Mutations in a minibinder directed at an FmdB zinc ribbon domain-containing protein

The target was a protein annotated as regulatory protein FmdB zinc ribbon domain-containing protein, or possibly one domain of it. Its site combined a helical surface, where hydrophobic side chains lay among acidic ones, with loops bearing aromatic residues and aspartates.

Target sequence: MSCGYQGYEFGAHYPDSLCCDGYLWDCDAYEDGMLTNGGDIPCPVCNRKQWLAFYRDHIIECGMMQSERKRGPKTVKYGGFPEPVRGDAKAMRTIRRWLRRGWYQGRKFDAEAHKVAA

Starting sequence of the 90-residue binder: SLIELIELFLEAGQYIFVSFLVFRRHMKIREKFGDSPIGKEALRVAREIRRLAKEARKSDDSEEAKAEMRELIAELAELLEELGMDDDDQ

Modelled complex:
């Protein structure tokens, strides 16, 4: 059953995700009447708690990526959130905390990458 | 090269950094080729590598996951060549 959510979770610049029973599937991976890619990404509308748990590392990595350009952890942003999550103040407080953690981990990564590449 | 750096971190057991480097490339693939079938296949492969890296961090014995990641990293490298991205990471 679908809750009507359509998102961009599988990479396209058009809505390519479909919610089936609380999990997202790739609309472009369809064969013989069956969706063949997805089913492991929680829907942000009907499965939001699990969405946060699933996306924690992704959000941290967004912070890590921004640490290359941003001078401090308070300036990191994440603009790609699904609207249902963006409108949830409690979820957004958690996400901002994870972005800042990611910023610090990004500085650690940069130091380690220089050692390995040297 | 990015692939060589990913492989170095993989063999050192630094799975957080493997996941992060793959994530950076995933975002660039999505930016340029997210609408194409080959691009979406590369994104699927990248997502699987990152899933395995997360599981390897939790395991006392990560050799099976590491072997699987080696194969997927090789597949990702082939897909990046198809996309013309083997030279684009400066």
């Amino acid at each position: 059953m679908s809750c009507g959510y359509q998102g961009y979770e599988f990479g396209a610049h058009y809505p390519d995700s479909l919610c089936c029973d609380g999990y997202l599937w790739d609309c472009d991976a369809y064969e013989d009447g069956m969706l063949t890619n997805g089913g492991d990404i929680p829907c942000p509308v009907c499965n939001r708690k699990q969405w946060l748990a699933f996306y924690r590392d992704h959000i941290i990595e967004c912070g890590m990526m921004q640490s290359e350009r941003k001078r401090g952890p308070k300036t990191v942003k994440y603009g790609g959130f699904p609207e249902p999550v963006r409108g949830d103040a409690k979820a957004m407080r958690t996400i901002r905390r994870w972005l800042r953690r990611g910023w610090y981990q990004g500085r650690k990564f940069d130091a380690e990458a220089h050692k390995v590449a040297a | 090269s990015l692939i060589e750096l990913i492989e170095l971190f993989l063999e050192a057991g630094q799975y957080i950094f493997v996941s992060f480097l793959v994530f950076r490339r995933h975002m660039k693939i999505r930016e340029k080729f997210g609408d194409s079938p080959i691009g979406k296949e590369a994104l699927r492969v990248a997502r699987e590598i990152r899933r395995l890296a997360k599981e390897a961090r939790k395991s006392d014995d990560s050799e099976e996951a590491k072997a699987e990641m080696r194969e997927l990293i090789a597949e990702l490298a082939e897909l990046l060549e198809e996309l013309g991205m083997d030279d684009d990471d400066q």

All structures and binding outcomes were computed, and none was tested by experiment. In the starting model, binder helices 1 and 2 lay against the target helices, while the end of helix 2, the following loop and much of helix 3 met the target loops. Each trial mutated the best design so far, called the reference, and was compared with it.

In trial 1, F17L, F23M and D35E were predicted to impair binding severely. In the reference, binder F17 on helix 2 rested against target F109 and E112, binder F23 lay among target H58, E61, C62 and M65, and the binder's loop residue D35 hydrogen-bonded to target H13. The variant could not be placed reliably. Removing both rings and lengthening the acid may each have spoiled a close fit.

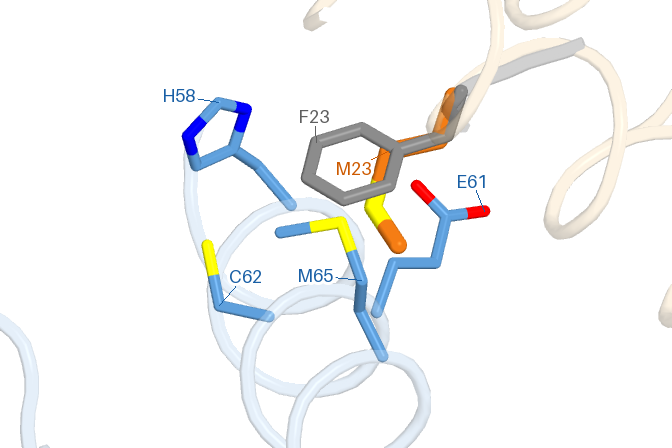
F23M is overlaid on the reference pose near target H58, E61, C62 and M65, with the old side chain gray, the new one orange and target residues blue. The close-ups each come from a single predicted structure, whose polar contacts are dashed; only those that persist from model to model count as bonds in the text.

With F17I and D35A in trial 2, the target was expected to be held far more weakly. No dependable complex emerged. Isoleucine lacked the flat ring that had met target F109, and alanine could not reproduce the aspartate's hydrogen bonds to the backbone and side chain of target H13. Either loss could have been responsible.

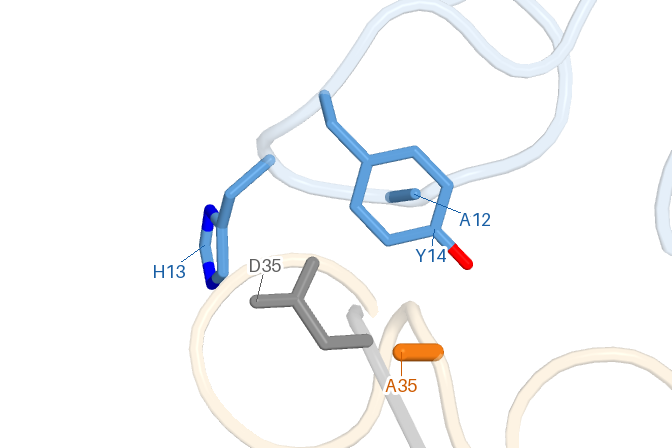
D35A is shown with target A12, H13 and Y14.

With F9L, K40Y and R47V in trial 3, the modelled association deteriorated sharply. Binder F9 on helix 1 had covered target F109, A113 and V116. On helix 3, binder K40 had formed salt bridges with target D16, D26 and D28, and binder R47 had met target F10 and N37. The new arrangement was uncertain, but removing a positive charge from the aspartate cluster was one plausible cost.

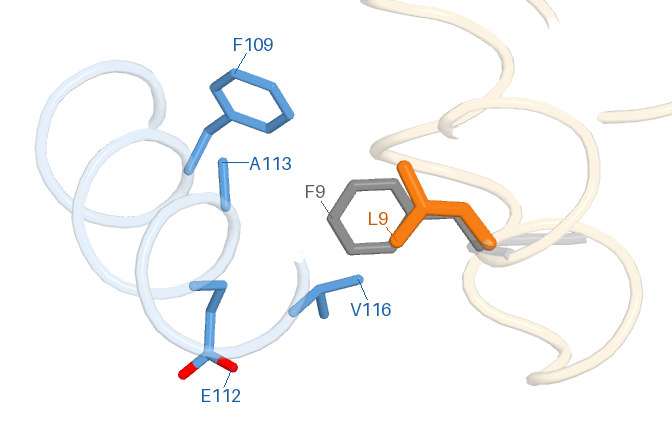
F9L is overlaid on the reference pose near target F109, E112, A113 and V116.

Compared with the reference, the D35E and R47F variant of trial 4 ranked far lower for predicted binding. It had no trustworthy bound geometry. Phenylalanine could not replace the arginine's hydrogen bond to target N37, and glutamate may have been too long to suit target H13.

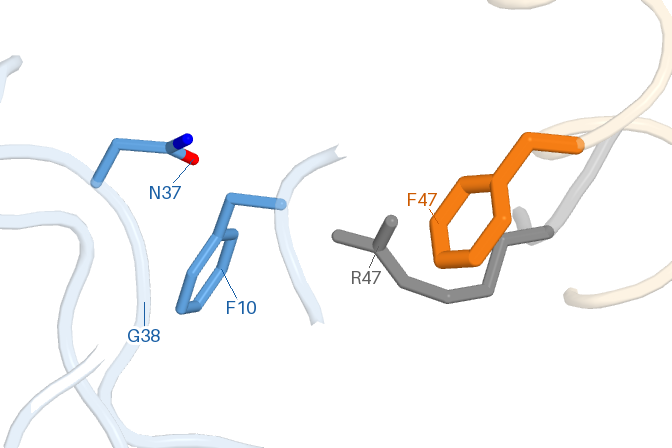
R47F is shown with target F10, N37 and G38.

The G34P and K40R variant of trial 5 was predicted to bind far worse. Its position on the target was unresolved. Binder G34 had grazed target G11, A12 and H13, and a rigid proline there may have distorted the loop presenting binder D35, whereas K40R preserved charge.

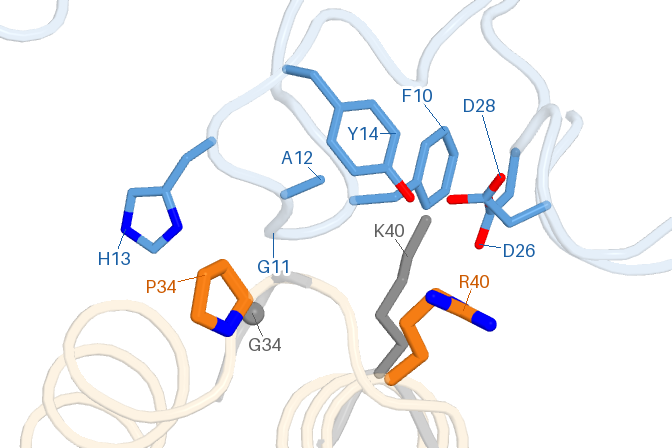
K40R and G34P are overlaid on the reference pose near target F10, G11, H13, D26 and D28.

Introducing H26Q, K40R and K54R in trial 6 improved predicted binding, and this variant became the reference. Binder R40 retained the salt bridges to target D16, D26 and D28, which pointed to proline as the likelier problem in trial 5. Binder K54 had only skimmed the surface, but R54 lay against target F54 and D57. Binder I16 also reached target E61, and binder R50 gained a hydrogen bond to target H58. Binder position 26 had no lasting contact before or after. The broad charged ends of the arginines may have suited the acidic surface, although no mutation was isolated.

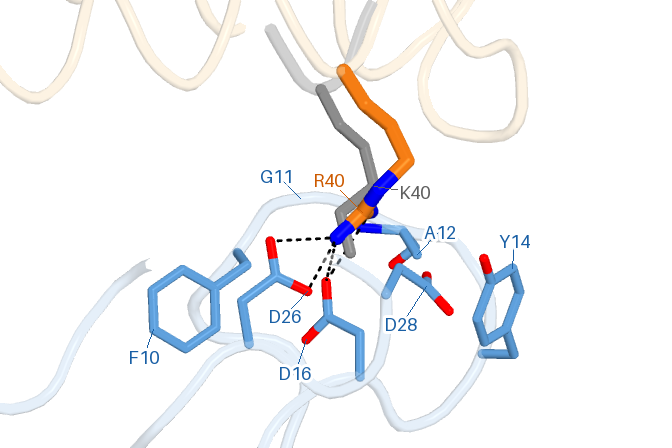
K40R is shown with target F10, Y14, D16, D26 and D28.

With I38K and D86S in trial 7, the target was expected to be held more tightly, and both were carried forward. Neither binder position, in helix 3 and a loop respectively, touched the target consistently, although binder R40 gained packing against target D16. The contacts offered little explanation, but a more positive net charge may have helped near an acidic site.

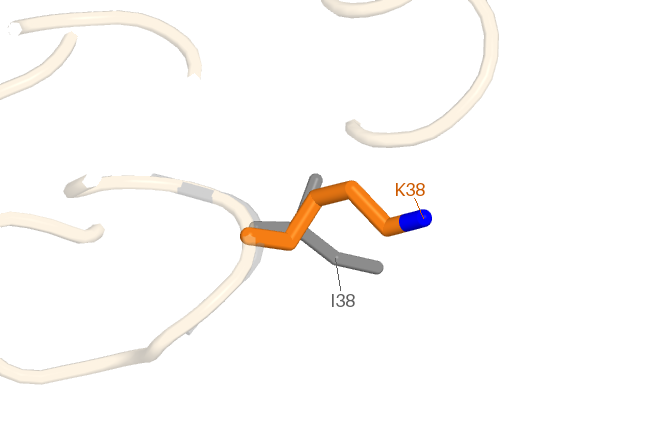
I38K is shown, with no target residue close enough to be drawn.

With F17Y and F23S in trial 8, the modelled association weakened. Binder Y17 gained a hydrogen bond to the backbone of target Q105 but no longer lay against target K108. Binder S23 only brushed the patch around target H58, E61 and M65, and binder R30 lost a backbone hydrogen bond to target H13. The new bond probably could not offset the lost packing.

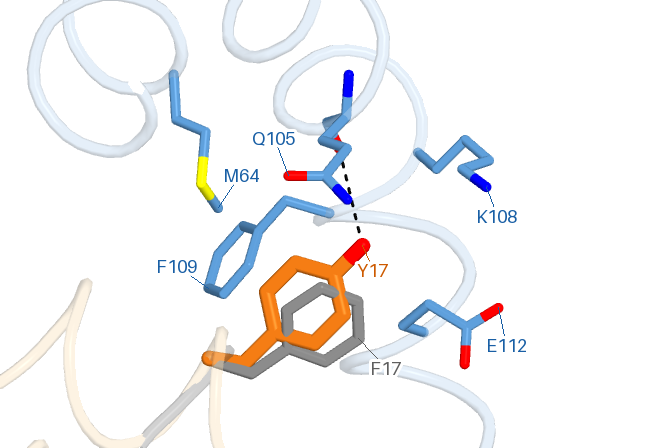
F17Y is shown with target M64, Q105, K108, F109 and E112.

Against the reference, the L21A and V22A variant of trial 9 ranked lower for predicted binding. Binder A21 still touched target F109, binder position 22 remained without a regular partner, and binder L5 gained contact with target A113. The contacts did not account for the decline, though smaller side chains may have left helix 2 less well supported.

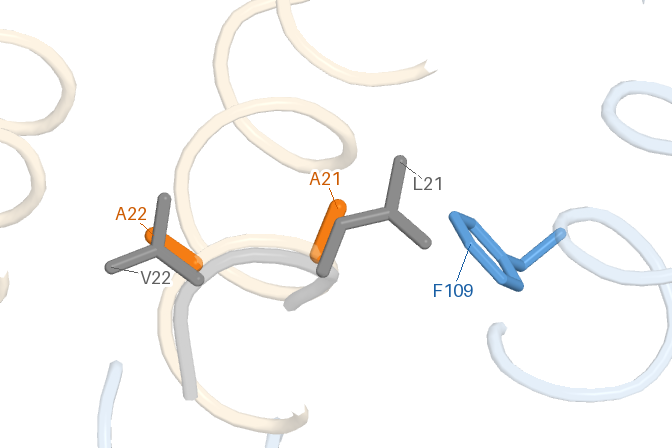
L21A and V22A are shown with target F109.

The F17K, R24V and R54V variant of trial 10 was predicted to bind far worse. No reliable pose was found. The mutations put a charge where a ring had met target M64 and F109, removed the binder's salt bridge to target E68, and shortened the side chain beside target D57. Both hydrophobic and electrostatic matching may have suffered.

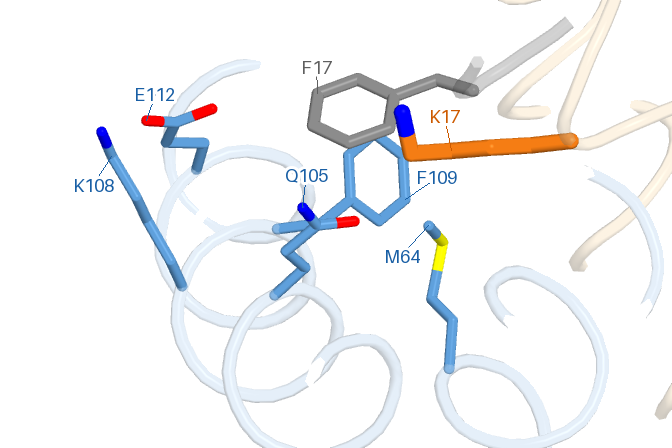
F17K is shown with target M64, Q105, K108, F109 and E112.

When introduced in trial 11, S19A, K32R and E48K improved predicted binding, giving a new reference. Binder A19 gave up the serine's hydrogen bond to target E61, and binder positions 32 and 48 had no persistent contacts. Elsewhere, binder Q14 gained a hydrogen bond to target E112, binder R51 formed a salt bridge with target D40, and binder R54 shifted from target F54 to target H58. Binder F20 lost its packing against target E61, and binder R47 its bond to target N37. Added positive charge or this rearrangement may have helped, but their contributions could not be separated.

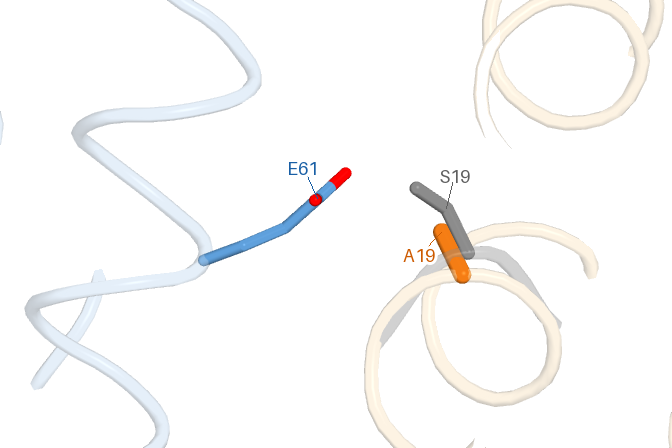
S19A is shown with target E61.

With F17D and R51N in trial 12, the target was expected to be held much more weakly. Binder D17 retained only target F109, losing target M64, K108 and E112, and binder N51 reduced the salt bridge with target D40 to a hydrogen bond. Links from binder Q14 to target E112 and from binder K58 to target D57 also disappeared. An acid probably fitted poorly in a hydrophobic patch bordered by glutamate, and new contacts with target A29 and N37 did not compensate.

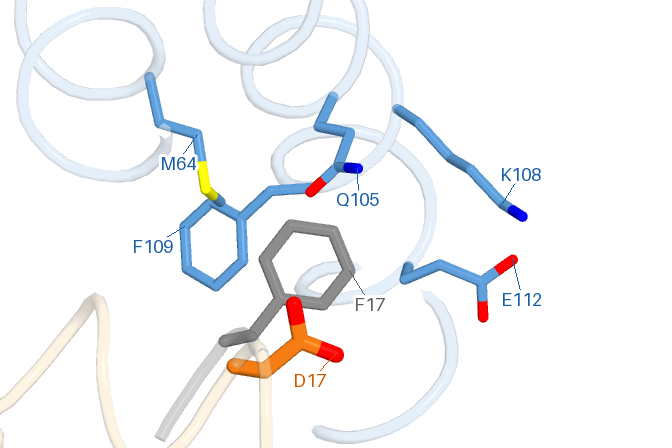
F17D is shown with target M64, Q105, K108, F109 and E112.

With A19G and R54F in trial 13, the computed association deteriorated greatly. Binder G19, like alanine, scarcely met target E61. Binder F54 rested against target D57 and E61 but lacked the arginine's salt bridge to the latter. Binder F9, Q14 and M27 also lost contacts. Packing may have been a poor substitute for charge pairing, and glycine may have loosened helix 2.

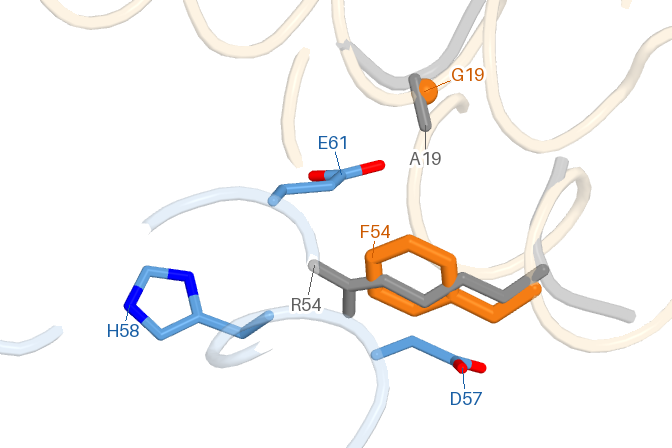
R54F and A19G are shown with target D57, H58 and E61.

Relative to the reference, the L8I, R24E and D35E variant of trial 14 ranked far lower for predicted binding. Binder I8 still met target V116. Binder E24 remained against target M65 but lost the salt bridge to target E68, which it may have repelled. Binder E35 only grazed target H13 and Y14, without the aspartate's hydrogen bonds, suggesting that length mattered even with charge preserved. The salt bridge from binder R44 to target D26 was among the other losses.

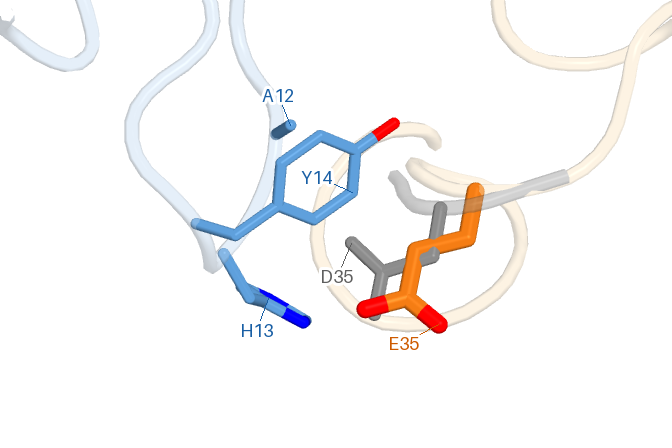
D35E is shown with target A12, H13 and Y14.

The L8A, L21A and E31D variant of trial 15 was predicted to bind worse. The alanines still reached target V116 and F109, respectively, and binder position 31 stayed at the margin of target H13. Binder L5 and F20 gained packing, while binder Q14 and K58 lost their polar links. As in trial 9, alanine may have buried less surface than leucine.

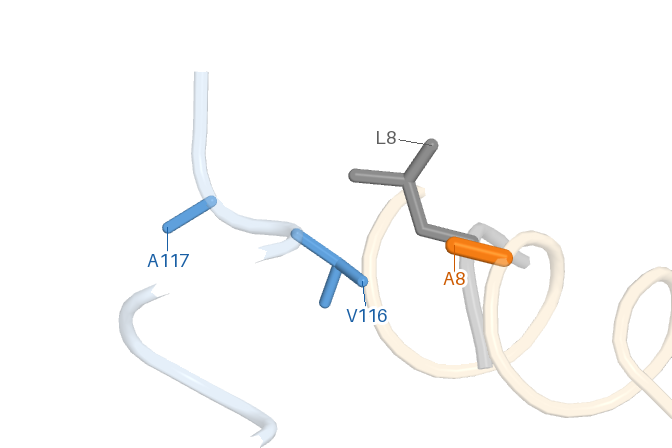
L8A is shown with target V116 and A117.

In trial 16, R50W and R54Y greatly impaired predicted binding. Both binder arginines had paired with target E61 and contacted target H58. The variant could not be positioned with confidence, but bulky neutral rings would have forfeited those salt bridges and may have crowded the site.

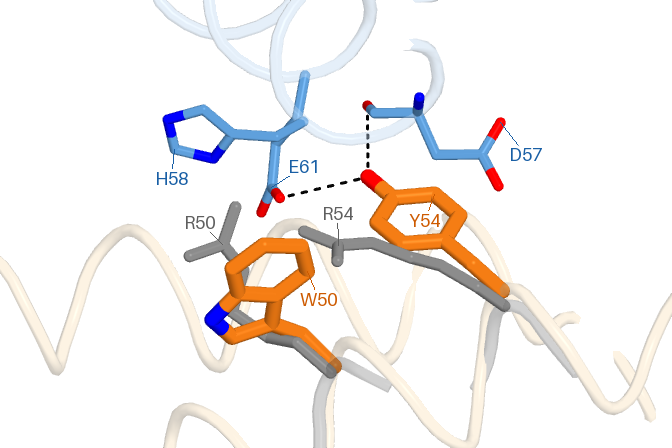
R54Y and R50W are shown with target D57, H58 and E61.

With I16W, R30L and D35Y in trial 17, a far weaker hold on the target was predicted. Binder I16 had lain against target M64 and Q105, and binder R30 had hydrogen-bonded to the backbone of target G11 and A12. No credible complex was obtained. Tryptophan may have been too large, and the other mutations replaced side chains that had anchored the target loop around H13.

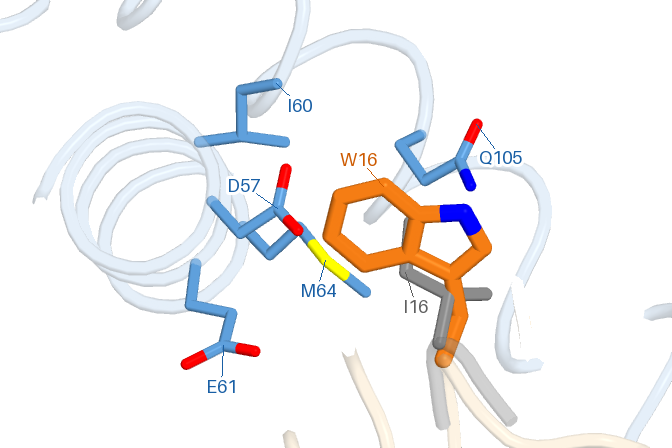
I16W is shown with target D57, I60, E61, M64 and Q105.

With A19V, L21I and R51E in trial 18, the modelled association worsened markedly. The binding mode was left undefined. Binder E51 would have set a negative charge opposite target D40, and the beta-branched valine and isoleucine may have strained helix 2 near target E61 and F109.

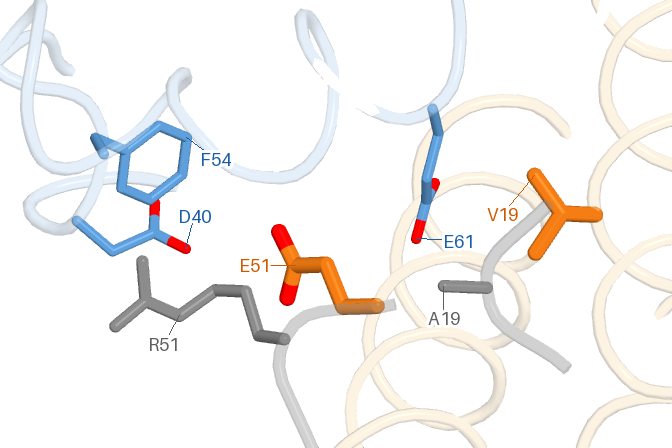
R51E and A19V are shown with target D40, F54 and E61.

The best design overall came from trial 11 and carried S19A, H26Q, K32R, I38K, K40R, E48K, K54R and D86S. It ranked far above the start for predicted binding, with a confidently modelled interface.

Final sequence: SLIELIELFLEAGQYIFVAFLVFRRQMKIRERFGDSPKGREALRVARKIRRLAREARKSDDSEEAKAEMRELIAELAELLEELGMSDDDQ

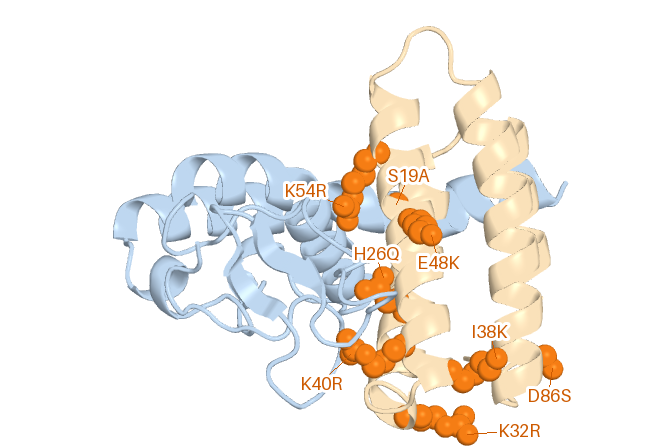
The whole final complex is shown with the target pale blue, the binder pale orange and side chains that differ from the start as orange spheres.

Taken together, the predictions favored a binder with a substantial hydrophobic face against the target helices. Binder F9, F17, F20 and F23, supported by L8, I16, L21 and M27, covered the surface around target M64, M65, F109 and V116. At the target loop from G11 to Y14, the favored arrangement was hydrogen bonding from binder R30 and the short acid D35, with glycine retained at binder position 34.

The predictions also favored long, positive side chains opposite the target's acids: binder R24 at target E68, binder R40 and R44 at the cluster of target D16, D26 and D28, binder R47 and R51 at target D40, and binder R50, R54, R57 and K58 around target D57 and E61. They disfavored variants that shrank or charged the hydrophobic face, replaced binder D35, or exchanged these positive residues for neutral or acidic ones. Because every trial combined mutations, each single-position preference remained an inference.